# Reshaping a minibinder for a DUF6573 family protein

The starting design is a helical, 89-residue minibinder that lays its second helix across a DUF6573 family protein from *Ralstonia pickettii*.

Target sequence: MQGDLFPKEFRQSVETTLCVGESRAKQIADRVLVPVSEALSRECAFKVPVALSSAAWEECVEWAEATTQEALWGVLFAALGAIRGMDRKTDSADFEVQRVASAEASASPVRLKVIVGPGDKREPVLTIYLADEV

Starting binder: MEEKKEKKEEKEEEKAEKELEEKVEKAIKEGKSPMEIIQIIIDAQSRPALLRRIRYLRKLGYSKEEIIKQAKKYFPDLLEEVLEELEKQ

The two are predicted to dock like this:
């Protein structure tokens, strides 16, 4: 029943752009994508699986001297806001987060893109990339 | 800590999930795009998460002006609720 809620065109939008012969499960196993835990994604108002590309994870989450969870929440809430405010004709939204490189340096913006597409079972999933990555 | 309170919250959550599923089903029948459907899901569930995040940002020392700027950029339809939350100082 859940598959019937997300029509066929939903799948084709992502298949042509992102999955070059690799399943999402394989991309996660190979650390091309880093999945967000189900508990955290639900806490941030997502009801669909969410993952970050490894590059986005490294730039926005792993760099943090604070807890990685706080940095990840920042990314997810920025994505949440971007999705809520975007033009409804597209499958993606651009947004920014602030990355603090050191206590002495000013914050540096990182541009990101969140894309909706089908997962391996045709369920809707969200993936967050560096904007220049896609 | 009360079992009654937890059960009431579970029932309200189940009702909200059913209402969301009906809303999503209607949107699919109307031919909404995949992202529009995701927006419907997020809109139904984002308000309490946003308000909790705002309280957390204030604890971290973010200024009211900075929070308002982000709210205008990303959550323009919730701006009045953000302003009300910030005034509860």
């Amino acid at each position: 029943m859940q598959g019937d809620l997300f029509p066929k065109e939903f799948r084709q939008s992502v298949e042509t752009t992102l999955c070059v012969g690799e399943s999402r499960a394989k991309q996660i196993a190979d650390r091309v994508l880093v999945p967000v835990s189900e508990a955290l994604s639900r806490e941030c108002a997502f009801k669909v699986p969410v993952a970050l590309s490894s590059a986005a994870w490294e730039e926005c989450v792993e760099w943090a001297e604070a807890t990685t969870q706080e940095a990840l929440w920042g990314v997810l809430f920025a994505a949440l806001g971007a999705i809520r405010g975007m033009d409804r004709k597209t499958d993606s939204a651009d947004f920014e987060v602030q990355r603090v490189a050191s206590a002495e340096a000013s914050a540096s913006p990182v541009r990101l893109k969140v894309i909706v597409g089908p997962g391996d079972k045709r369920e809707p999933v969200l993936t967050i990339y560096l904007a220049d990555e896609v | 800590m009360e079992e009654k309170k937890e059960k009431k919250e579970e029932k309200e959550e189940e009702k909200a999930e059913k209402e969301l599923e009906e809303k999503v089903e209607k949107a699919i029948k109307e031919g909404k795009s995949p992202m529009e459907i995701i927006q419907i899901i997020i809109d139904a569930q984002s308000r309490p998460a946003l308000l909790r995040r705002i309280r957390y940002l204030r604890k971290l020392g973010y200024s009211k002006e900075e929070i308002i700027k982000q709210a205008k950029k990303y959550f323009p339809d919730l701006l009045e609720e953000v302003l009300e939350e910030l005034e509860k100082q």

Along that helix, binder Met35, Ile38 and Ile42 cover a hydrophobic surface that includes target Leu80, Ile83 and Val116. Binder Asp43, Ser46 and Asp77 make polar contacts with target Arg84. All structures and rankings here are computed predictions, untested by experiment.

Each design is compared with the parent sequence, the best so far. Target residues are marked as such; all others are the binder's.

## Leu20 to Trp

What does a large ring do in the first helix? The design ranks about level with the parent sequence, which stays. Leu20 only grazes target Lys47, while tryptophan rests on target Leu5, a contact that apparently adds little.

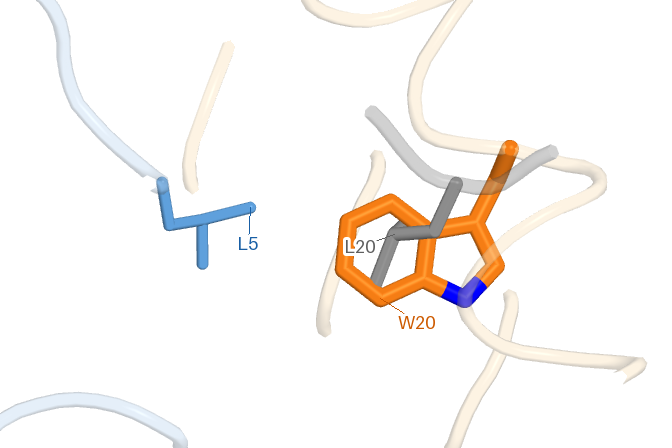
Leu20 to Trp near target Leu5, with the old binder overlaid on the new pose, the old side chain gray, the new orange and the target blue. Throughout, dashed lines are the polar contacts of just the one model drawn; the text counts only contacts that most of the models share.

## Pro34 to Asn

How does asparagine fare early in the second helix? It ranks higher and is carried forward. Proline lies against target Phe10, whereas asparagine meets target Pro124. A polar side chain with a less constrained backbone may fit better beside this target strand.

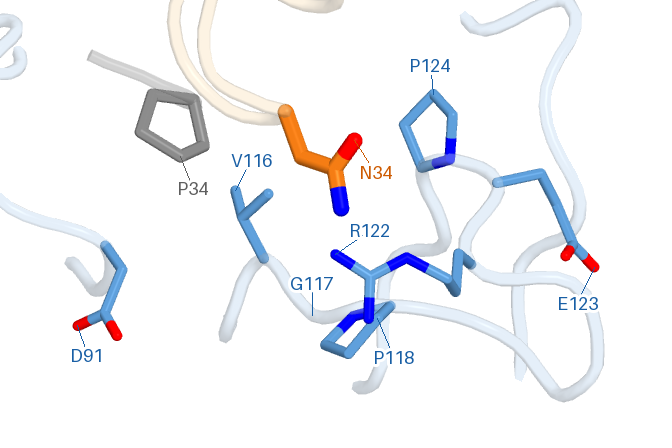
Pro34 to Asn among target Pro118, Arg122 and Pro124.

## Tyr62 to Met, Tyr74 to Phe, Asp77 to His

What if two hydroxyls and a negative charge go? The design ranks lower and is dropped. Phe74 lacks tyrosine's hydrogen bond to the backbone of target Glu96, His77 gives up the salt bridge to target Arg84, and Met62 loses a faint touch on target Glu70. Ser46 and Phe75 also leave that arginine, a plausible cost, though no single swap can be blamed.

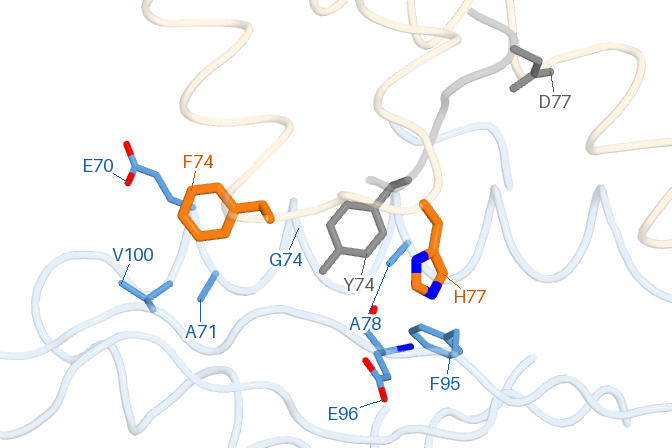
Tyr74 to Phe and Asp77 to His near target Ala78 and Glu96, with the old binder overlaid on the new pose.

## Ile41 to Val, Leu57 to Phe, Phe75 to Lys

What comes of changing three hydrophobic residues? This design ranks far lower and is discarded. It has no reliable pose from which to read new contacts. In the parent sequence, Ile41 leans on target Lys47, Leu57 has no lasting target contact, and Phe75 nestles among target Phe77, Leu80, Gly81 and Arg84. A lysine in that greasy site beside an arginine is a likely but unproven cause.

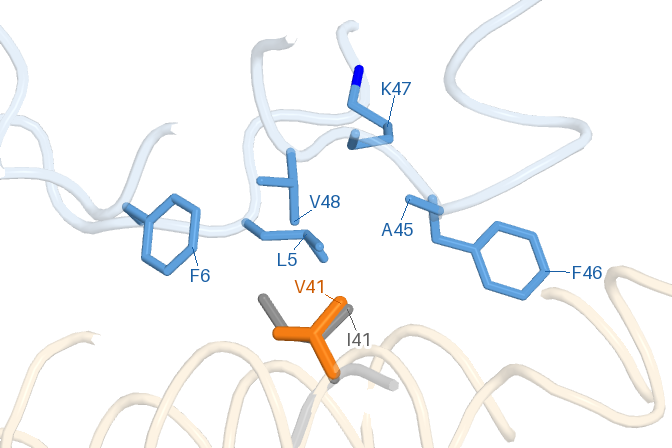
Ile41 to Val near target Phe46, Lys47 and Val48.

## Asn34 to Arg, Asp77 to Glu

How do longer, charged side chains compare? They rank lower, and neither is kept. Arg34 retains target Pro124 and hydrogen-bonds to the backbone of target Arg122. Glu77, although still acidic, loses the salt bridge to target Arg84, and Ser46 again leaves that residue. Length may matter as well as charge at position 77, but the swaps cannot be separated.

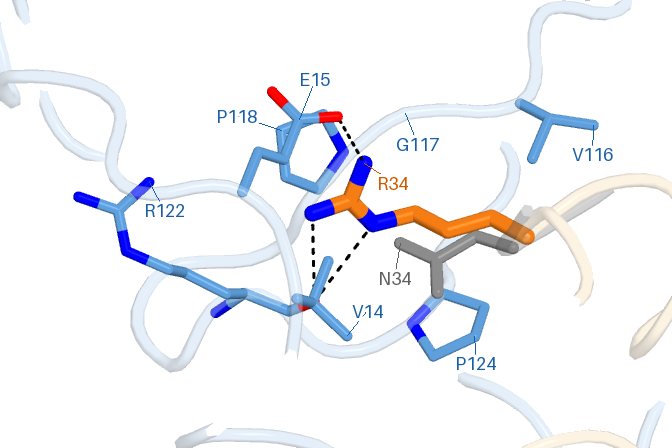
Asn34 to Arg near target Pro118, Arg122 and Pro124, with the old binder overlaid on the new pose.

## Leu20 to Tyr, Ala49 to Met

What does added bulk on two helices bring? The design ranks lower, so the parent sequence stands. Tyr20 meets target Lys47 as leucine does. Met49 keeps alanine's contacts with target Cys44 and Ala45 and also reaches target Trp73 and Phe77. The contacts alone do not explain the decline.

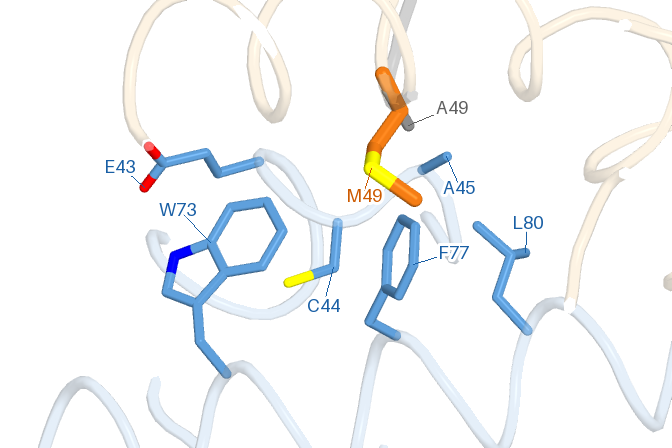
Ala49 to Met among target Cys44, Ala45, Trp73 and Phe77.

## Ile42 to Val, Arg53 to Tyr

What happens with valine and tyrosine on the second helix? The pair ranks higher and joins the parent sequence. Val42 stays on target Leu80 and Ile83 while drawing back from target Phe46 and Arg84. Tyr53 takes over arginine's contacts with target Trp73 and Phe77, where a neutral ring may suit the aromatic surface better. Arg52 also gains a salt bridge to target Glu43. Either swap could be responsible.

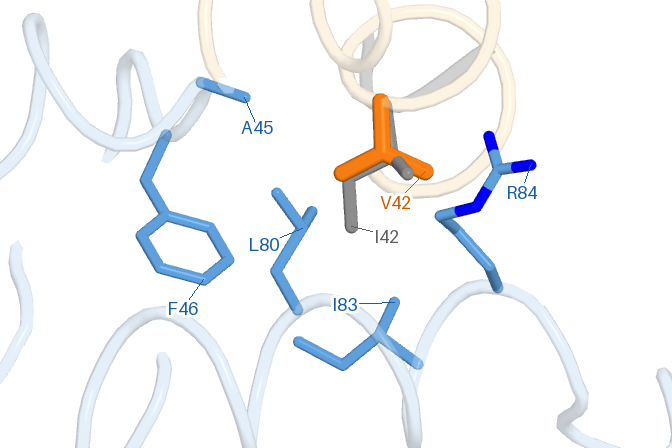
Ile42 to Val beside target Phe46, Leu80, Ile83 and Arg84.

## Ile37 to Val, Ala49 to Gly, Leu78 to Phe

What if two side chains shrink and another grows? The result ranks lower and is set aside. Val37 still meets target Pro124, and Phe78 target Arg84. Glycine, however, loses most of alanine's packing against target Cys44, Ala45 and Phe77, and may loosen the helix. Ser46 also loses its hydrogen bond to target Arg84, another possible cause.

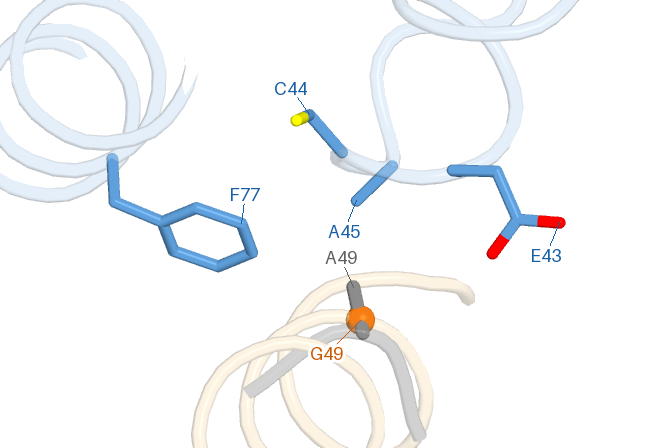
Ala49 to Gly near target Glu43, Cys44, Ala45 and Phe77.

## Val42 to Ile, Tyr53 to Arg, Leu78 to Ile

How do two reversions combine with a loop swap? They rank far lower and are not adopted. Ile42 regains target Phe46 and Arg84, and Arg53 forms a salt bridge with target Glu70. Yet Tyr56 comes off target Trp73, Leu60 off target Glu70 and Ala49 off target Phe77, while Ile78 scarcely reaches target Arg84, where leucine rests. The lost packing seems to outweigh the gains.

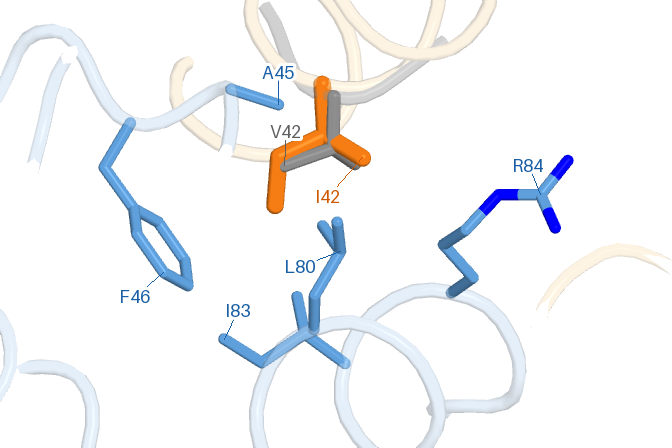
Val42 to Ile beside target Phe46, Leu80, Ile83 and Arg84.

## Lys5 to Phe, Ala71 to Thr, Tyr74 to Gly

What follows from altering the first and third helices together? The design ranks higher, and all three swaps carry forward. Thr71 reaches target Phe77, where alanine makes no steady contact. Position 74 trades tyrosine's contacts with target Ala78 and Glu96 for a hydrogen bond from its own backbone to target Arg84. Removing the ring may let the helix settle closer, although no swap is isolated. Position 5 remains outside the interface.

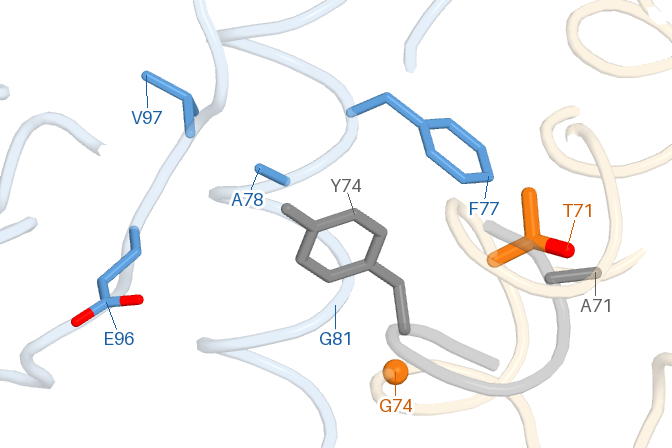
Tyr74 to Gly and Ala71 to Thr near target Phe77, Ala78 and Glu96.

## Tyr62 to Lys

Does a positive charge in this loop matter? The ranking hardly moves, and tyrosine stays. Its hydrogen bond to target Glu70 becomes a salt bridge, suggesting that either polar partner serves.

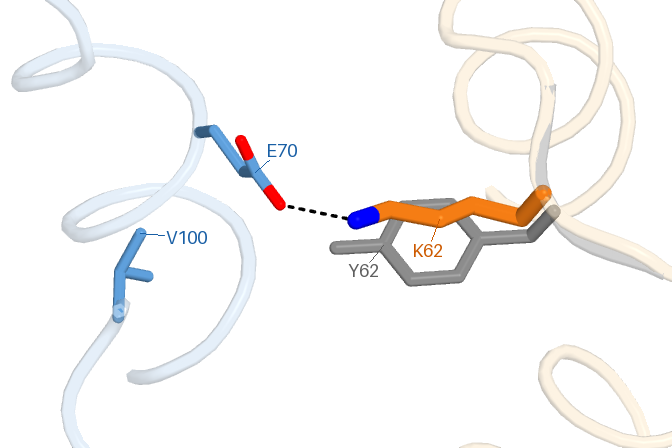
Tyr62 to Lys with target Glu70 and Val100.

## Asn34 to Ile

How does a hydrophobic residue do here? It ranks lower, so asparagine remains. In the current parent sequence, Asn34 touches target Pro124 and hydrogen-bonds to the backbone of target Arg122. Isoleucine adds packing with target Val14 and Val116, but its side chain cannot make that bond, which may be worth more.

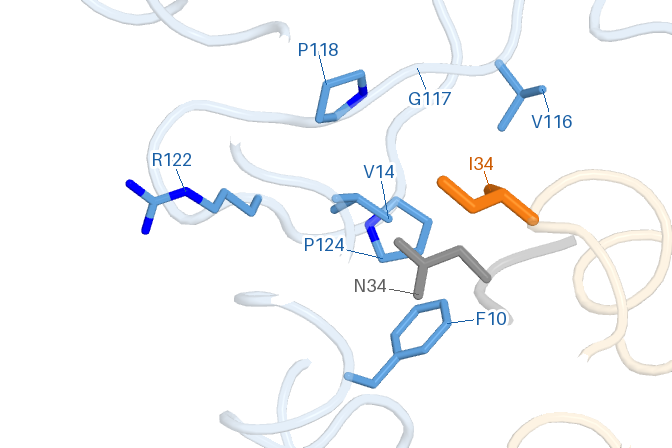
Asn34 to Ile among target Val14, Val116, Arg122 and Pro124.

## Gln39 to Tyr, Tyr62 to Lys

What does a new tyrosine do alongside the loop lysine? The design ranks much the same, leaving the parent sequence in place. Tyr39 preserves glutamine's hydrogen bond to the backbone of target Ile83, adds one to that of target Met86, and lies against target Arg88. Lys62 again pairs with target Glu70. Since that swap alone changes little, Tyr39 appears merely tolerated.

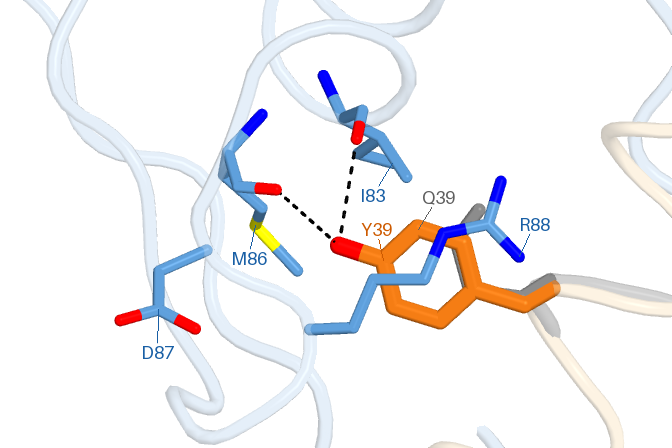
Gln39 to Tyr beside target Ile83, Met86 and Arg88.

## Glu17 to Asp, Gln45 to Leu, Tyr56 to Phe

What about a shorter acid and two less polar residues? The rank is essentially unchanged, and none is kept. Asp17 holds the salt bridge to target Lys47 and adds one to target Arg42. Leu45 covers target Ala45 and Lys47 as glutamine does. Phe56 still lies on target Glu70 and Trp73, without the hydrogen bond to the former's backbone. These effects may be small or may cancel.

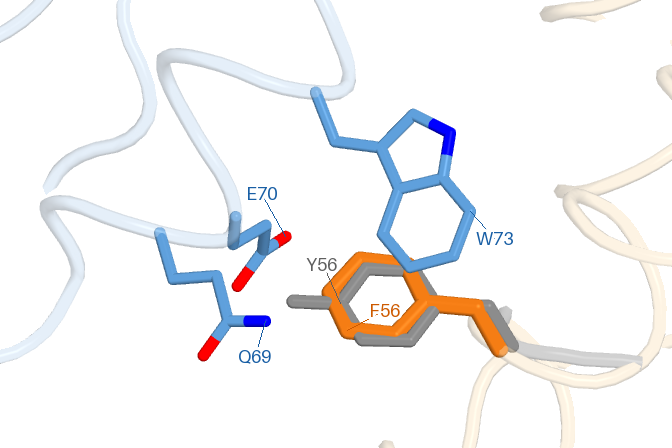
Tyr56 to Phe near target Gln69, Glu70 and Trp73.

## Asn34 to Thr, Tyr56 to Trp, Leu78 to Lys

How do threonine, tryptophan and lysine fare together? They rank lower and are left behind. Thr34 and Trp56 spread over more surface but lose the hydrogen bonds to the backbones of target Arg122 and Glu70, respectively. Lys78 brings a like charge near target Arg84, which leucine only brushes, and Ser46 loses its bond there. Any of these could contribute.

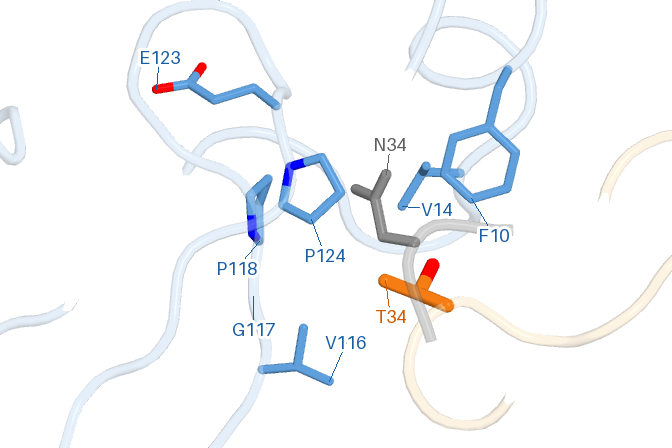
Asn34 to Thr among target Phe10, Val116 and Pro124.

## Met35 to Ala, Ile37 to Val

What does trimming two hydrophobic residues do? The design ranks about even, and the parent sequence is retained. Ala35 touches target Asp91 in place of target Met86, Arg88 and Val116, while Val37 nearly loses target Pro124. The surrendered packing appears dispensable.

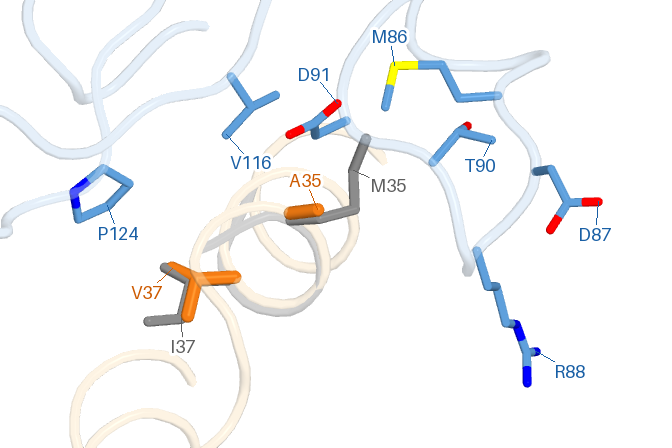
Met35 to Ala and Ile37 to Val near target Met86, Asp91 and Pro124.

## The best design

The best design combines Lys5 to Phe, Pro34 to Asn, Ile42 to Val, Arg53 to Tyr, Ala71 to Thr and Tyr74 to Gly. It ranks far higher than the start, with a confidently predicted interface.

Its sequence: MEEKFEKKEEKEEEKAEKELEEKVEKAIKEGKSNMEIIQIIVDAQSRPALLRYIRYLRKLGYSKEEIIKQTKKGFPDLLEEVLEELEKQ

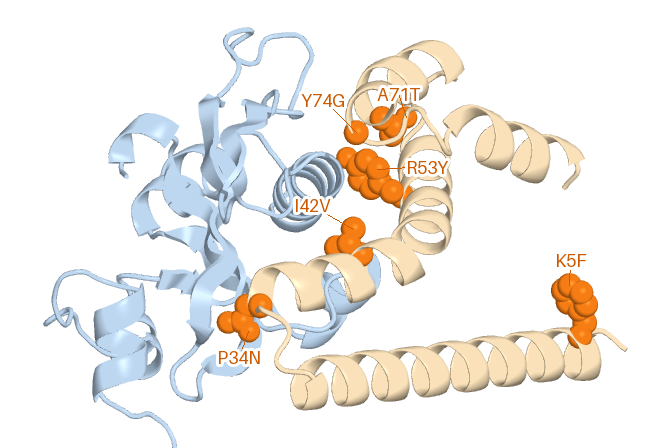
The whole final complex, with the target pale blue, the binder pale orange and side chains that differ from the start as orange spheres.

## What this target wants

The predictions favor a helix with a hydrophobic face: Ile38 on target Val48, Val116 and Leu126, Val42 on target Leu80 and Ile83, and rings at positions 53 and 56 against target Trp73. Phe75 and Thr71 extend this packing over target Phe77. Alanine looks suitable at position 49, though glycine and methionine appear only alongside other swaps.

Around that face, the predictions favor Asn34 beside the backbone of target Arg122, and Ser46, Asp77 and the Gly74 backbone engaging target Arg84. Positions 35, 39, 45 and 62 seem more forgiving.

They argue against proline or isoleucine at position 34 and, less certainly, against replacing Asp77 or putting lysine at position 75 or 78, near target Arg84. Extra contacts alone do not reliably improve predicted binding.